Engineer: The target is a YbgC/FadM family acyl-CoA thioesterase from Chloroflexota.

Target sequence: MGPSGAGTDQKRVVETTLRVRYAETDAMGVVYHANYFVWFEVGRGDWFRAFGQDYGEWEALGFFLPVSEAHARFHAPARYADTITVRTWIEEARSRSVTLGYEALDTDSQKRLASGWTKHICMDSEGQACRLPGDMQELLEQA

Starting minibinder: SSEEFKNPKELKTPEEALKILKENPILEIFVKPSDDGKNKVLYIRLADGKVFRFEGTPEEMRDLLKQVFIDFKNF

The two are predicted to dock like this:
């Protein structure tokens, strides 16, 4: 099973709704492909707020989750003023890393626009890989 | 699967990679560390099936990706 599409029926999924802004589109009104990673980031923040706590609280304790790997596949275009639903979940959690999965849908039609994942390696304030904090590990294992 | 990134055309500069990212319909993007962990690798698959690879330092990759609205915190 790949990181991008294993079923989500057993997972804690957070849905984030947003509207496409003009600045996110080219001259023809089509969303730039790279902008989906910005939307995925919003969904990732929402997931932690819904089931845990804001990233900033972890960072204040000296724990950081930089992106190590990122993947997106684009299935259909989005356009200015469309409403987008981003679905976010935990695909996999390990002692030092977490992989989040994402799906972007046109909210009205439910057409699949993009899918992807990001892998994050936990780092301490000195930039060294470290274990996920215990309460974060417990949160992610229940996802 | 990752088999879809076989036989990529190697891009030599961030400018070449930027041009590909901005001027073509894109099907897939994948960014990962290089095998030795010292660099970052970008794979791009275009809608027409062409596959490209660019390897650069973390700073080069971060700068490149910011120009296309990919801003990974602590990348």
């Amino acid at each position: 099973m790949g990181p991008s599409g294993a079923g989500t029926d057993q997972k804690r999924v957070v849905e984030t709704t947003l509207r496409v802004r003009y600045a996110e589109t080219d001259a023809m009104g089509v969303v730039y492909h790279a902008n989906y990673f910005v939307w995925f980031e919003v969904g990732r923040g929402d997931w932690f707020r819904a089931f845990g706590q804001d990233y900033g609280e972890w960072e204040a304790l000296g724990f950081f989750l930089p992106v190590s790997e990122a993947h997106a596949r684009f299935h259909a275009p989005a356009r200015y003023a469309d409403t987008i639903t981003v679905r976010t979940w935990i695909e996999e959690a390990r002692s030092r890393s977490v992989t989040l999965g994402y799906e972007a849908l046109d909210t009205d039609s439910q057409k699949r626009l993009a899918s992807g994942w990001t892998k994050h390696i936990c780092m301490d304030s000195e930039g060294q890989a470290c274990r996920l904090p215990g309460d974060m590990q417990e949160l992610l294992e229940q996802a | 699967s990752s088999e879809e990134f076989k036989n990529p055309k190697e891009l030599k500069t961030p400018e070449e990679a930027l041009k590909i990212l901005k001027e073509n319909p894109i099907l897939e993007i994948f960014v990962k560390p290089s095998d030795d962990g010292k660099n970052k690798v970008l794979y791009i698959r275009l809608a027409d099936g062409k596959v490209f690879r660019f390897e650069g330092t973390p700073e080069e990759m971060r700068d490149l990706l910011k120009q296309v609205f990919i801003d990974f915190k602590n990348f």

Analyst: All structures and binding effects here are inferred by computation, not measured.

Engineer: What do binder edits E28L, in the first strand, and I70L, in the C-terminal loop, do?

Analyst: The mutant scores far below the starting design. E28 hydrogen-bonds to target H71 and forms a salt bridge with R73, whereas leucine can only rest against R73. Binder L70 also loses isoleucine's packing on target A34 and F37. Either loss could contribute.

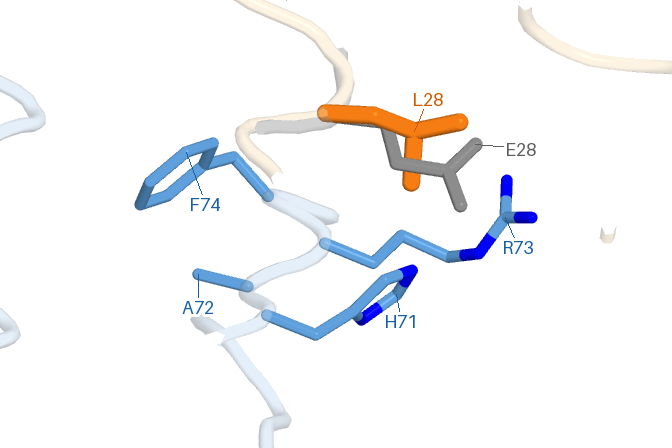
E28L near target H71 and R73, with the old side chain gray, the new one orange and target residues blue. Here and below, any dashes link polar atoms that lie close in one sampled model; the text follows the consensus of the predictions, so the two can differ.

Engineer: What about E4Q near the N-terminus, with E28I, I29Y and F30Y in the strand?

Analyst: Predicted affinity is much lower. Binder Y30 gains a hydrogen bond to target E69, but nonpolar I28 cannot keep glutamate's hydrogen bond or salt bridge. The binder also shifts, taking its I26 off target H33 and F74.

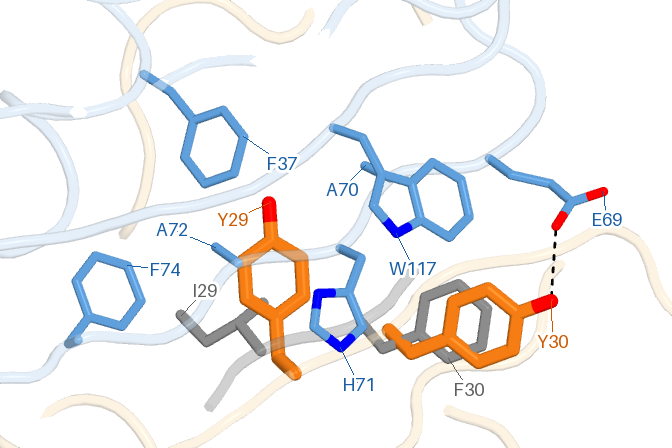
I29Y and F30Y with target F37, E69, H71, F74 and W117.

Engineer: And F30I with F75M, at the C-terminus?

Analyst: The pair is predicted to impair binding. F30 lies against target H71 and W117, while the shorter, branched isoleucine reaches only H71, which may explain the drop. Binder residue 75 only grazes the target either way.

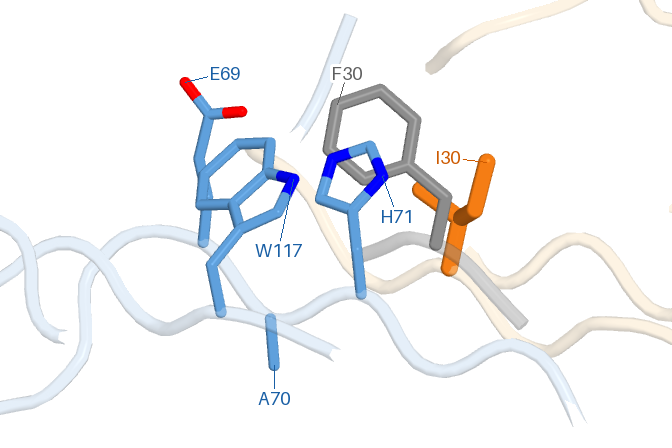
F30I beside target H71 and W117.

Engineer: How do E4Y and F30Y fare?

Analyst: They are predicted to be neutral and are not kept. Binder Y4 only brushes target R73. Tyrosine at binder position 30 preserves the ring packing on target H71 and W117, and its hydroxyl bonds to E69 without evident benefit.

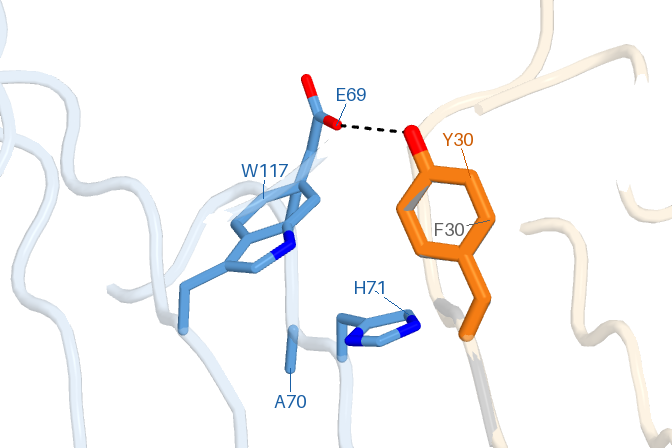
F30Y with target E69, H71 and W117.

Engineer: What happens with L27R, F30R, V68I and K73R?

Analyst: This mutant scores about level with the start, which stays the best design so far. Binder R30 still packs against target H71 and W117, adding a salt bridge to E69, and binder R73 pairs with target E59. Binder position 27 keeps its backbone hydrogen bond to target F74, while I68, in the binder's second helix, eases off target A34. The new charge pairs bring no net gain.

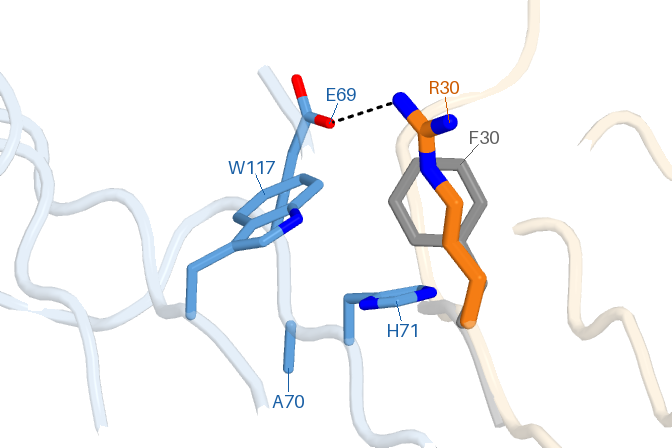
F30R near target E69, H71 and W117.

Engineer: And I29E, F30Y, I70F and F75M?

Analyst: They are computed to be strongly unfavorable. I29 nestles against target F37 and F74. Glutamate trades that for a hydrogen bond to target H33, and its charge probably suits the aromatic patch poorly. The binder shifts, its F70 leaves target A34 and F37, and its F72 loses its packing too.

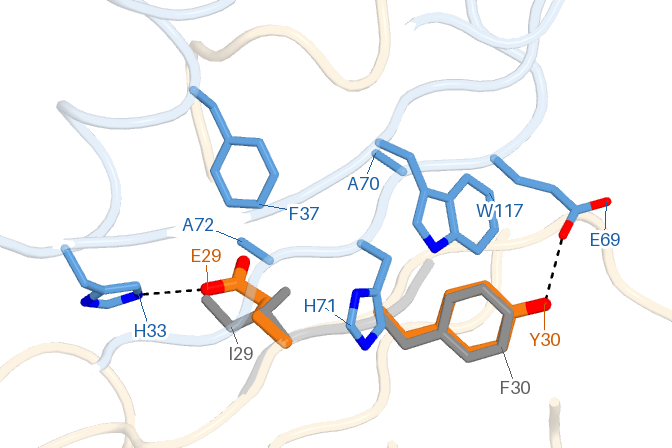
I29E and F30Y among target H33, F37, E69, H71 and W117.

Engineer: What about P25L, L27I, E28D and I70K?

Analyst: The set is predicted to be highly deleterious. The shorter D28 keeps the salt bridge to target R73 but no longer reaches H71. Charged K70 abandons the hydrophobic target patch at A34 and F37, and binder F72 leaves target V67 and A70. Contacts at binder positions 25 and 27 are unchanged, so the other edits seem likelier causes.

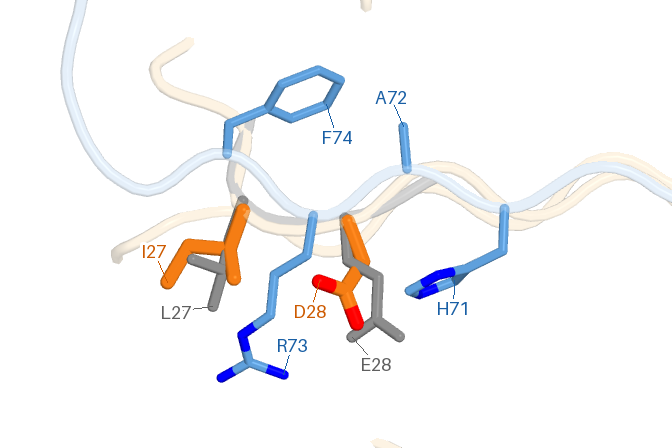
E28D and L27I alongside target H71, R73 and F74.

Engineer: How does F30L with K73H compare?

Analyst: Predicted affinity is essentially unchanged, so neither is adopted. Leucine reaches both target H71 and W117, suggesting that binder position 30 needs reach more than an aromatic ring. Binder H73, like lysine, only skims target P66 and V67.

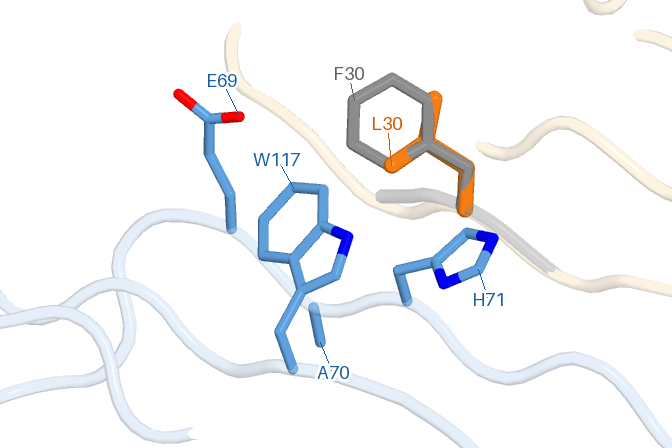
F30L next to target H71 and W117.

Engineer: And I29Y with P33E, both in the strand?

Analyst: That mutant scores below the start. Tyrosine adds contact with target H33 and A72, but binder I70 comes off target A34 and F37, perhaps crowded by the larger ring. Binder E33 also loses proline's packing against target E69.

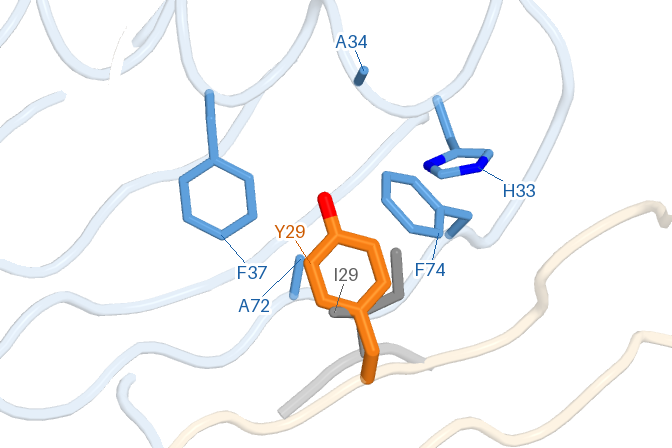
I29Y amid target H33, A34, F37 and F74.

Engineer: What do L27Q, F69G, F72M and N74F do?

Analyst: They are predicted to improve binding, and all carry forward in the best design so far. Binder G69 gives up packing on target Y32, while M72 preserves phenylalanine's contacts and Q27 keeps the backbone bond. Binder F74 settles on target V67, where asparagine lay on P66. Binder K73 gains a backbone hydrogen bond to target V67, and binder F75 now covers target P66. Glycine's flexibility and the added hydrophobic ring may seat the tail better, though no single edit can be credited.

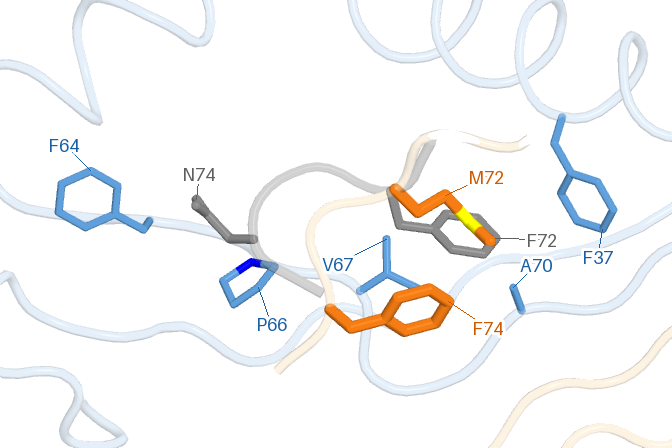
F72M and N74F with target F37, P66, V67 and A70.

Engineer: From that design, what about Q27N and E28F?

Analyst: Predicted affinity is far lower. The strand moves to another surface, with N27 bonding to the backbone of target T17 and F28 lying on target V14, T16 and D46. The tail loses contacts too. Glutamate's polar links to target H71 and R73 plausibly help hold the strand in place.

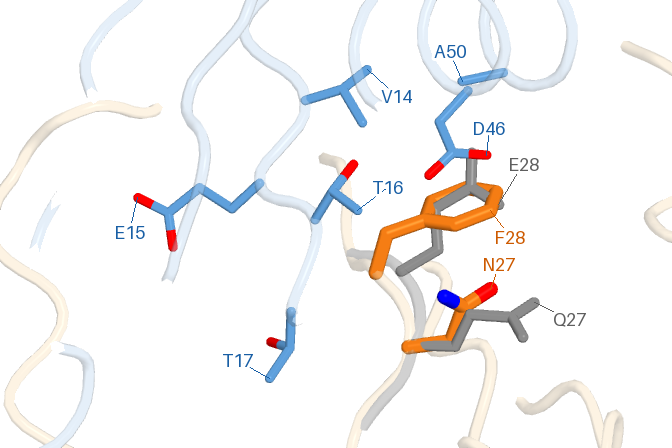
E28F and Q27N near target V14, T16, T17 and D46, with the old binder laid onto the new pose.

Engineer: And V31I with F75L?

Analyst: The pair is computed to be favorable, and this becomes the best design so far. Binder I31 retains the backbone bond to target A70. Like the phenylalanine it replaces, L75 sits against target P66, S68, I121 and M123 and bonds to the V67 backbone. The partners are unchanged, so the contacts don't explain the gain.

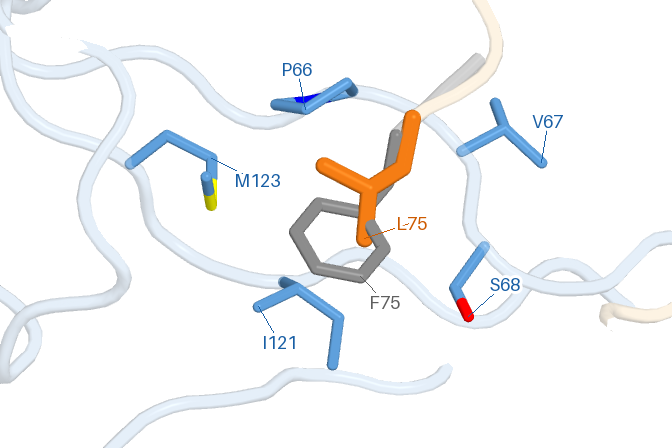
F75L among target P66, V67, S68, I121 and M123.

Engineer: What comes of I26L, F30L, I31H and K73I?

Analyst: They are predicted to be deleterious. Binder positions 26, 30 and 31 keep their contacts, but I73 loses the backbone bond to target V67. So does binder L75, which also leaves target P66, while binder M72 leaves target F37. A loosened tail is the likely cost.

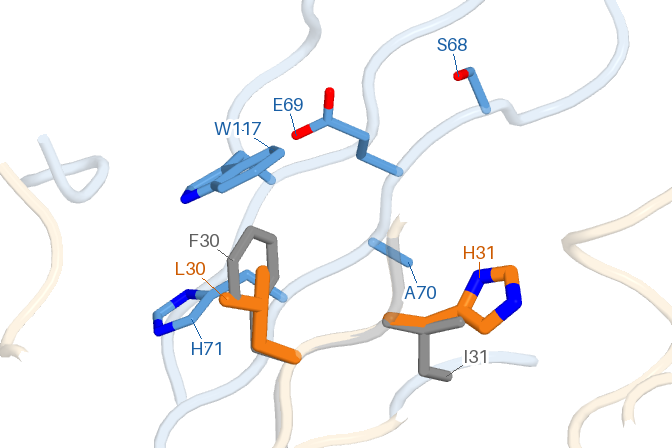
F30L and I31H beside target A70, H71 and W117.

Engineer: How about E28M, F30I, I31H and K32N?

Analyst: This mutant scores far below the best design so far. It cannot be placed reliably on the target, so its contacts are unknown. The edits remove the charge that pairs with target R73 and replace side chains lying on target E69, H71 and W117, which may undermine the strand.

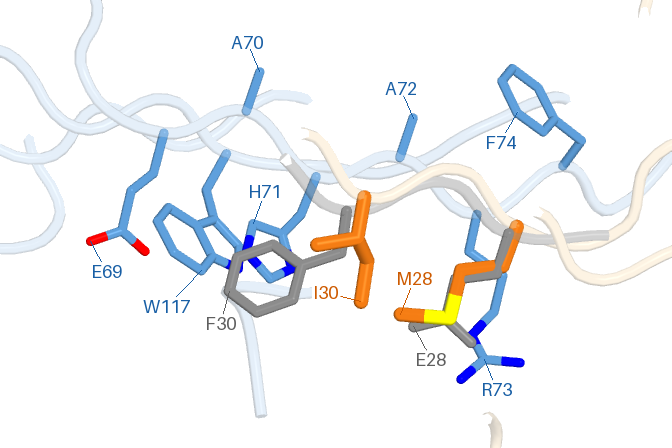
E28M and F30I with target H71, R73 and W117.

Engineer: And D71E with F74Y, in the tail?

Analyst: Together they are predicted to impair binding. Binder position 71 hardly meets target E41 either way. Binder Y74 loses phenylalanine's packing on target V67 and A70, perhaps because a hydroxyl fits that nonpolar spot poorly. Neighboring L75 loses its backbone bond to target V67 and its contact with I121.

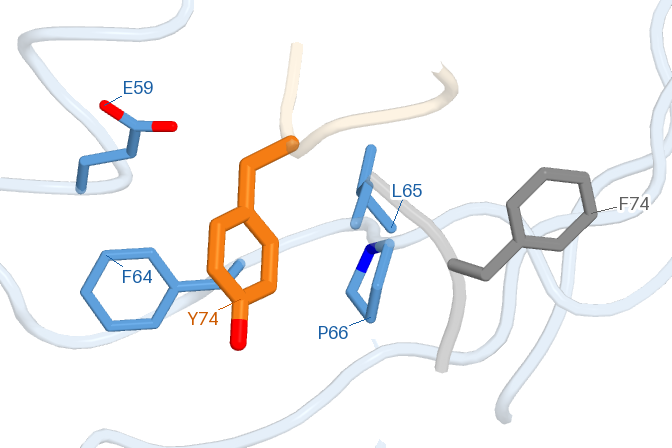
F74Y near target E59, L65 and P66, with the old binder laid onto the new pose.

Engineer: What about I26N, I29Y, G69L and F74I?

Analyst: They are computed to be very unfavorable. Polar N26 gives up packing on target H33 and F74, binder I74 finds no lasting contact, and binder M72 leaves target V67. Binder Y29 adds contact with target H33, while binder L69 only grazes the surface. Lost hydrophobic packing probably drives the drop.

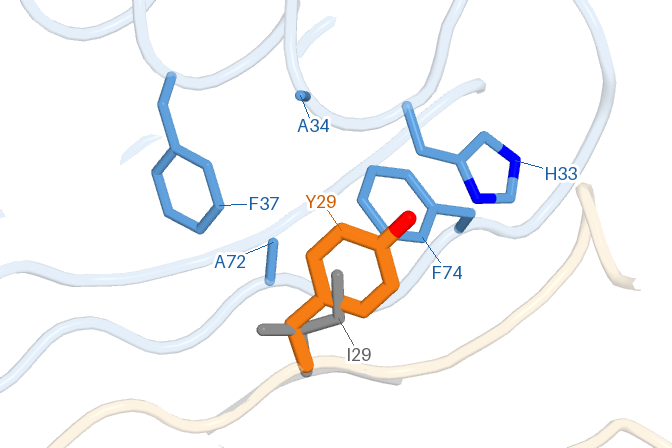
I29Y with target H33, F37, A72 and F74.

Engineer: Which design is best overall?

Analyst: The one carrying L27Q, V31I, F69G, F72M, N74F and F75L. It scores far above the start, and its interface is predicted with confidence.

Final sequence: SSEEFKNPKELKTPEEALKILKENPIQEIFIKPSDDGKNKVLYIRLADGKVFRFEGTPEEMRDLLKQVGIDMKFL

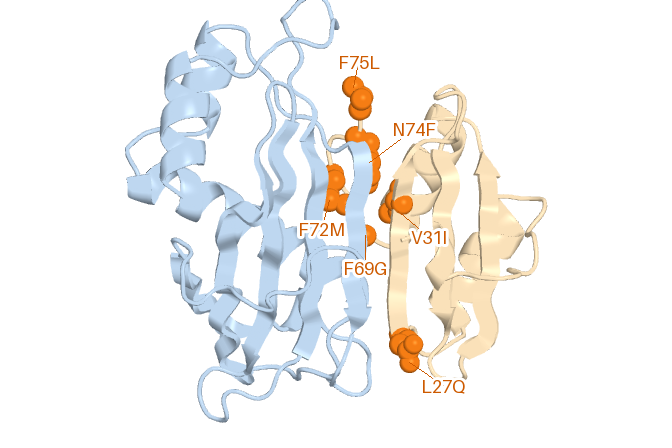
The final complex, with the target pale blue, the binder pale orange and side chains that differ from the start as orange spheres.

Engineer: What does this target want from a binder?

Analyst: The predictions favor a binder strand whose positions 27, 29 and 31 pair with the backbone of target F74, A72 and A70. Along it, they favor glutamate at 28 for target H71 and R73, and hydrophobic I26 and I29 for target H33, F37 and F74. Binder position 30 accepts varied side chains that reach both target H71 and W117.

They also favor a tail with binder I70 and M72 on target F37, phenylalanine at 74 on target V67 and A70, and leucine at 75 against target P66, I121 and M123. Binder positions 73 and 75 add backbone bonds to target V67.

Although the edits come in groups, the predictions argue against replacing binder E28, I29, I70 or F74, even with similar residues, and against counting on extra polar contacts to target E69 for a gain.